Fitting a minibinder around a phenylalanine

A phenylalanine sits where a strand turns into a helix in a DUF6291 domain-containing protein from Holdemanella, the target here. The starting 63-residue minibinder lay around that ring, pairing a strand with the target's strand and resting a helix against its helices.

Target, possibly one domain of the protein: MVDNSKPKTQKIGMVVYFDWIDTLDSLSDKQSSDLMKHILKYGKSLYEGTEIAPPSDPFVKLAFQTMKGQLDRDYQKWLNKCEQNKRNIMKRYNKDESNFDPLNP

Starting binder: MSEKDALELLRKLKRLAKKAKVKPLNQVFIDMEEKDGITRLRPYIEVDGEVVEEEFTFPSLNQ

A model of the two together, with the target as the first chain:
């Protein structure tokens, strides 16, 4: 079903908030490193469509819970922006200089 | 990604956060690309229309 022309070099983007940096800085070196790695792995997994195991350390798992929700929301915003950009390009390509109506209810 | 690499990334994020001049900005962006077994991270902020970044590379994230 999926064609073979799909690119493998998708750029992956994510956001780390200042409150998260404070949280990371409050943990032990081991826990901070585990949490940082998990944030990156989870953000990547969203783009790759894969699932990863939750953190095993209970403190890292707890700290990641709120971050996970934000990563999910930010990824969804990125998907929505990509879809809107596709629609805008299609409108320009099809309408050029015409009286194009943005049909966004 | 080793513990050393993760802690180095955290230091870079802290430096970028300190350089942010606009307090409504409360975030650091990270672009990631993997190629030839190397992970390239580009943490960055935008200050007064200019991008400030601290590129960081390490072996595969899952190592």

All structures were predicted, and all binding outcomes were computed from them rather than measured. Each candidate carried replacements in the binder and was compared with the reference, the best design up to that point.

The first candidate combined Asn26Pro and Ile38Met, and it ranked lower. In the loop before the binder's first strand, proline kept asparagine's backbone hydrogen bond to the target's Phe18 and added contact with that residue. Position 38, on the second strand, stayed off the target. These contacts did not explain the loss.

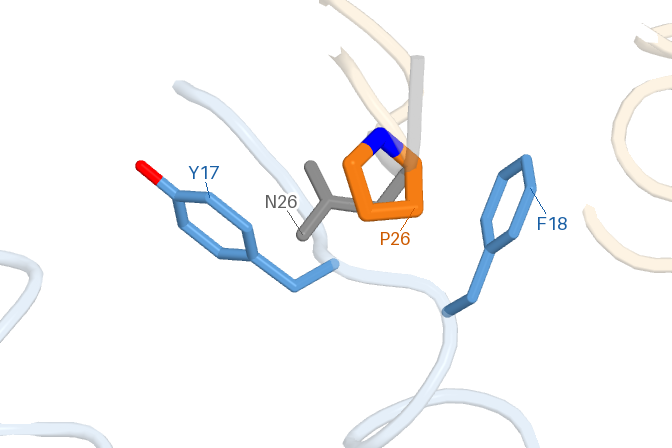
Asn26Pro beside target Tyr17 and Phe18, with the old side chain gray, the new one orange and the target's residues blue. Each close-up shows one of several predicted models, with close polar atoms joined by dashes; the text follows the consensus of the predictions, so the two can differ.

Gln27Ala with Phe56Leu gave a predicted gain. Glutamine, on the first strand, had touched the target's Val15 and Tyr17, while alanine reached only Tyr17. Position 56, on the fourth strand, lay outside the interface. A compact side chain may have eased strand pairing, or leucine may have suited the fold. Both were carried forward in the new reference.

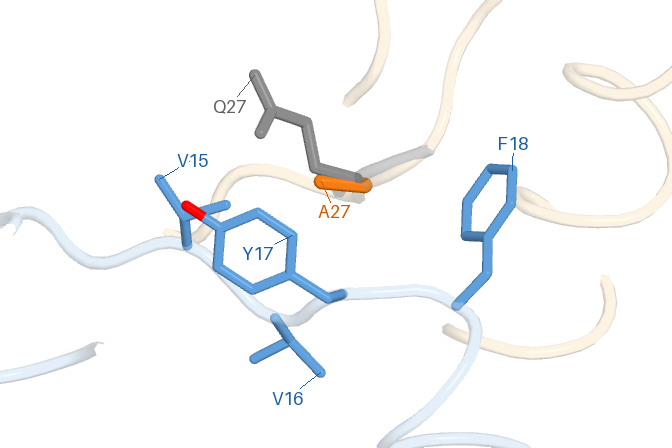
Gln27Ala with target Val15, Val16, Tyr17 and Phe18.

With Ala6Gly and Leu9Lys, predicted affinity was far lower. In the binder's helix, Ala6 had rested against the target's Ser33, and Leu9 against its Met36 and Leu40. Neither new residue held a contact. Glycine tends to loosen helices and lysine is a poor partner for a greasy surface, so either could have contributed.

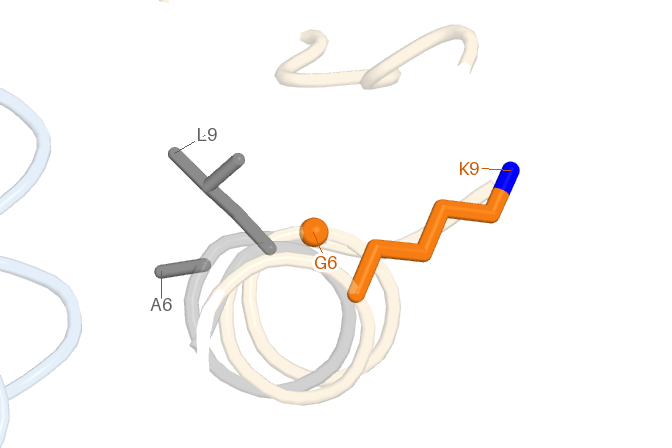
Ala6Gly and Leu9Lys, with the old binder superimposed on the new pose.

Glu3Arg, near the start of that helix, ranked worse. Glutamate had touched the target's Ser33, close to the like charge of Asp29. Arginine formed salt bridges with target Asp25 and Asp29, plus hydrogen bonds to Ser32 and nearby backbone. However, the binder's Ala6, Leu7 and Leu9 each lost a contact, suggesting that the attractive charge pairing came with a less favorable helix position.

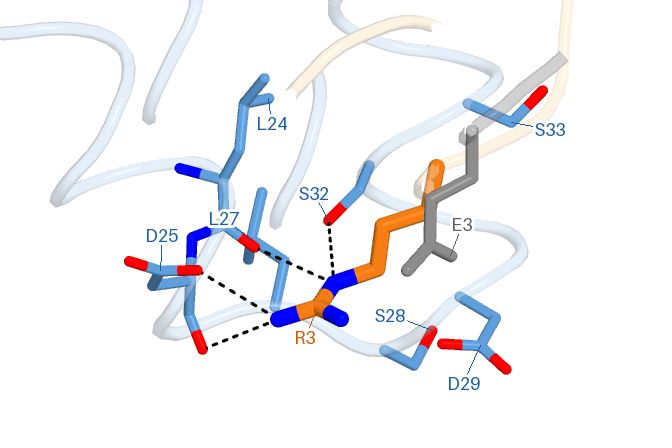
Glu3Arg near target Asp25, Asp29, Ser32 and Ser33, with the old binder superimposed on the new pose.

The candidate with Leu41Val and Leu61Trp was predicted to bind more weakly. Shortening position 41, on the second strand, removed a faint contact with the target's Leu40. In the binder's tail, tryptophan met the same target residues as leucine had: Leu40, Lys41 and Lys44. Its bulk found no new partner, though either replacement could have caused the loss.

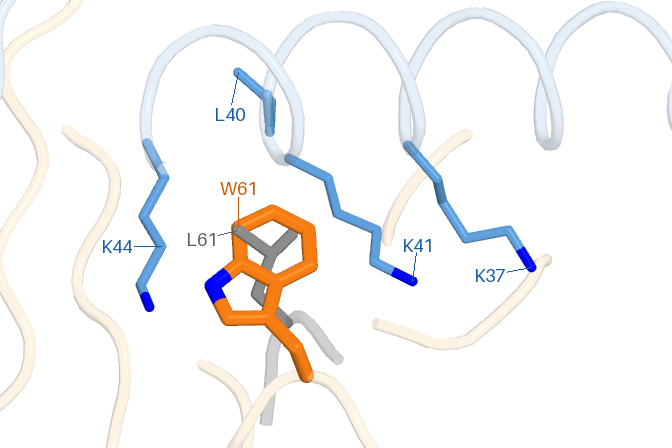
Leu61Trp with target Lys37, Leu40, Lys41 and Lys44.

Leu7Ile left the ranking about the same. Both side chains lay against the target's Asp29, and this helix position beside a polar residue seemed indifferent to where the chain branched.

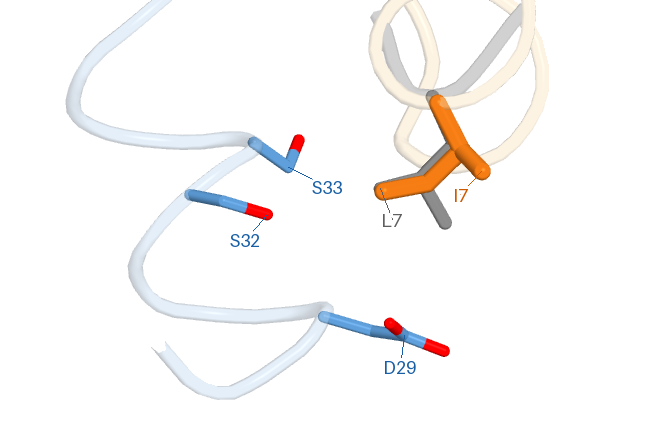
Leu7Ile near target Asp29, Ser32 and Ser33.

Leu13Phe together with Ala27Ser also made little predicted difference. Leucine had reached from the helix to the target's Ile21 and Met36. Phenylalanine kept Ile21 but traded Met36 for Val16, Tyr17 and Phe18, apparently exchanging one hydrophobic fit for another. Serine, nearly as small as alanine, still touched target Tyr17.

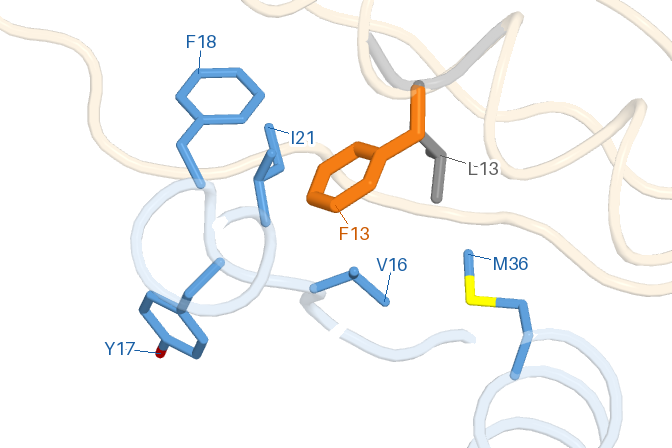
Leu13Phe among target Val16, Tyr17, Phe18, Ile21 and Met36.

Glu3Asp and Gln63Met ranked level with the reference. Aspartate kept the contact with target Ser33, added a hydrogen bond to it and made salt bridges with Lys30 and Lys37, but came close to the negative Asp34. At the binder's end, methionine lost glutamine's glancing contact with target Lys41. Exposed salt bridges compete with water, which may have limited their value.

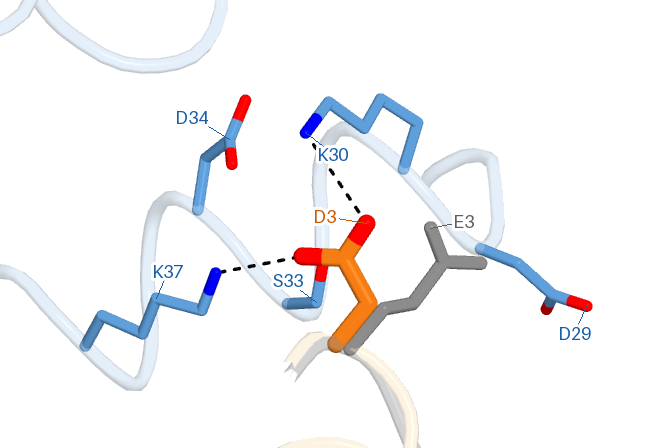
Glu3Asp with target Asp29, Lys30, Ser33, Asp34 and Lys37.

A large predicted loss followed Ala6Glu with Ile30Ala. Glutamate hydrogen-bonded to the target's Ser32 and extended alanine's Ser33 contact to Met36, putting a charge beside a hydrophobic residue. On the first strand, Ala30 kept its backbone bond to target Met14 but lost isoleucine's contact with Val16. Crowding under the helix and a gap beside the strand were both plausible costs.

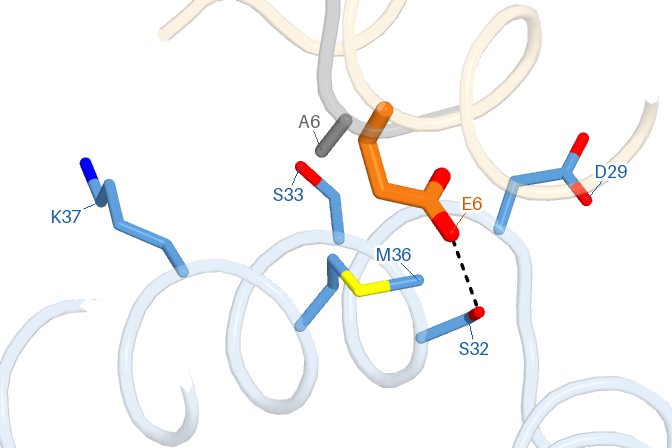
Ala6Glu near target Ser32, Ser33 and Met36.

Ile30Leu with Leu61Val ranked lower. Leu30 preserved the backbone bond and the contact with target Val16, and also leaned against Met14. Val61 fell short of the target's Leu40, Lys41 and Lys44. That lost reach may have mattered, as may giving up isoleucine, whose branching near the backbone favors strands.

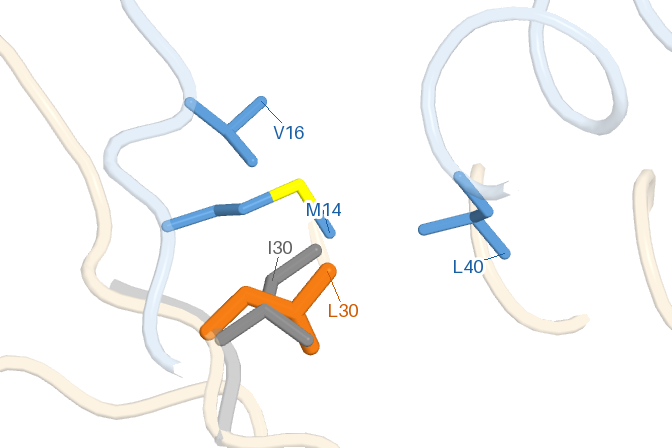
Ile30Leu with target Met14, Val16 and Leu40.

Predicted affinity hardly moved with Phe29Ile. Phenylalanine, on the first strand, had rested on the target's Val15, whereas isoleucine only brushed Val15 and Met14. The aromatic ring appeared dispensable.

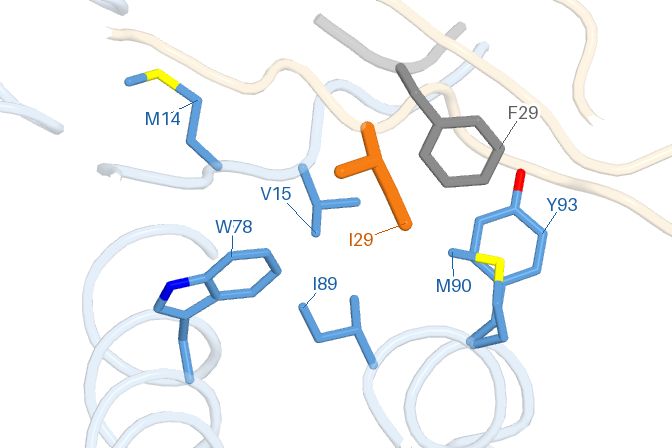
Phe29Ile near target Met14, Val15, Trp78 and Tyr93.

Ala17Arg was predicted to bind more tightly. From the far end of the binder's helix, alanine had touched only the target's Phe18. Arginine lay along Phe18 and Ile21, hydrogen-bonded to the Phe18 backbone and formed a salt bridge with Asp22. Its hydrocarbon stem and charged tip probably suited a spot where hydrophobic surface meets an acid. This candidate became the reference.

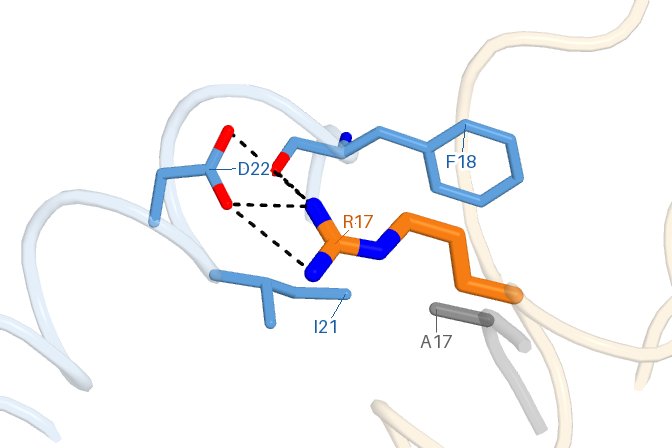
Ala17Arg with target Phe18, Ile21 and Asp22.

Leu9Phe paired with Val28Ala ranked worse. Phe9 retained leucine's contacts with target Met36 and Leu40. On the first strand, Ala28 still made the backbone bond to target Val16 and touched Phe18, though with less side chain to offer. The binder's Arg17 also lost its hydrogen bond to the Phe18 backbone, hinting at a disturbed fit around the ring.

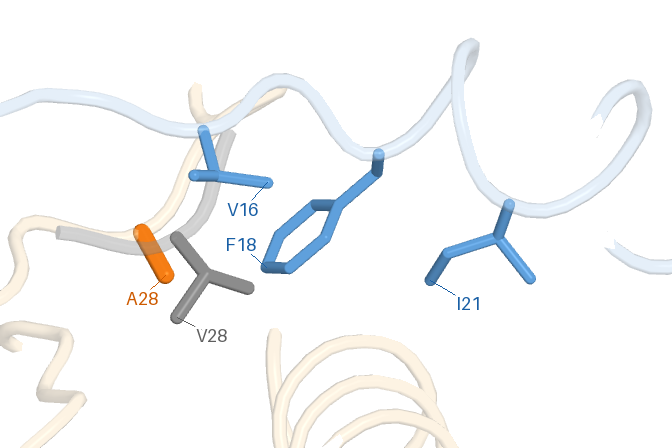
Val28Ala with target Val16, Phe18 and Ile21.

Asn26Pro, this time alone, produced a large predicted loss. The backbone bond to target Phe18 survived, and contact with Phe18 replaced the one asparagine now had with Tyr17. Since both candidates with this proline ranked lower, its rigid ring may have strained the loop.

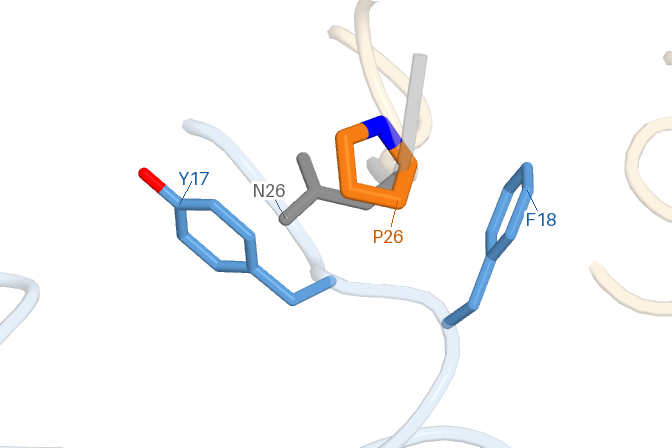
Asn26Pro on its own, beside target Tyr17 and Phe18.

Leu25Ile, next door in the same loop, ranked far lower. Both side chains touched the target's Phe18, so the contacts offered no explanation. Branching closer to the backbone may have fitted this loop poorly.

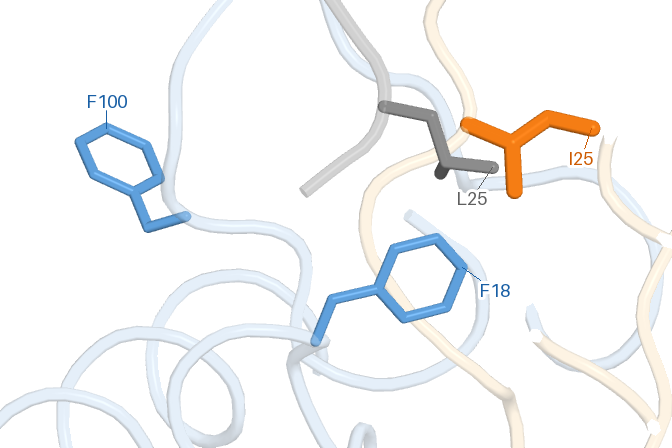
Leu25Ile with target Phe18 and Phe100.

Leu9Phe with Met32Ile left predicted affinity essentially unchanged. Phe9 again met target Met36 and Leu40. On the first strand, Ile32 kept the backbone bond to target Ile12 and the contact with Lys44, while swapping side-chain contacts with Ile12 and Leu40 for Met14. The tolerance of Phe9 here pointed toward Val28Ala as the cause of the earlier loss, without proving it.

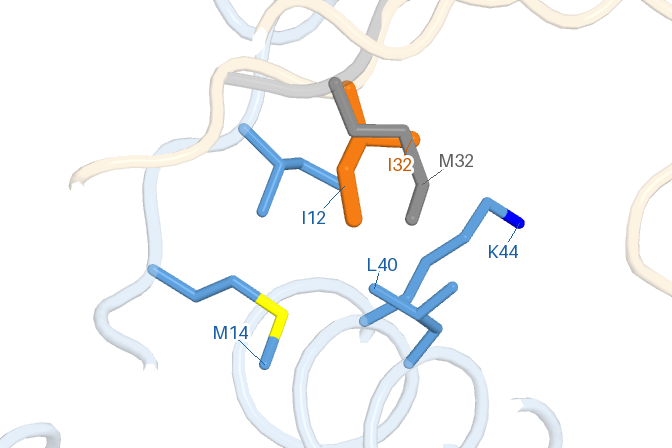
Met32Ile with target Ile12, Met14, Leu40 and Lys44.

The best design carried Ala17Arg, Gln27Ala and Phe56Leu. It ranked far higher than the start, and its interface was predicted with confidence.

Final binder: MSEKDALELLRKLKRLRKKAKVKPLNAVFIDMEEKDGITRLRPYIEVDGEVVEEELTFPSLNQ

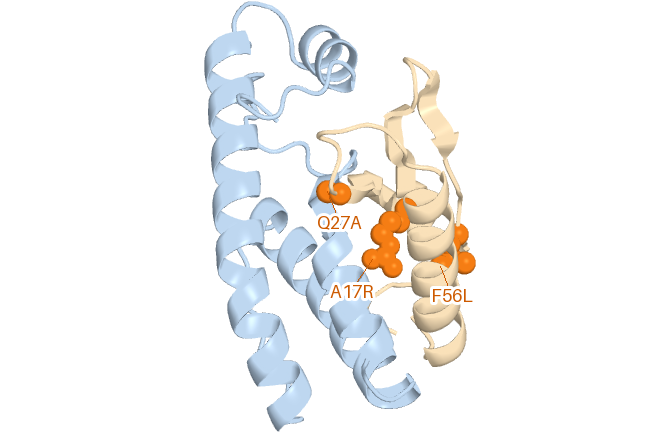
The final complex, with the target pale blue, the binder pale orange and side chains that differ from the start as orange spheres.

The predictions favored a binder that paired its backbone at positions 26, 28, 30 and 32 with the target's Phe18, Val16, Met14 and Ile12. Around target Phe18, they favored leucine at binder position 25, asparagine over proline at 26, and an arginine at 17 that also reached target Asp22. Evidence from paired replacements supported a small residue at 27, valine at 28, isoleucine at 30 and leucine at 61. In the helix, it supported alanine at 6 and sizable hydrophobic residues at 9 and 13, facing the target's Ile21, Met36 and Leu40. Binder positions 7 and 29 accepted isoleucine.

The clearest things to avoid were isoleucine at 25, proline at 26 and arginine at 3, with glycine or glutamate at 6, lysine at 9 and alanine at 28 or 30 also suspect. New salt bridges alone did not raise predicted affinity, and the one that came with a gain belonged to a side chain that also covered hydrophobic surface.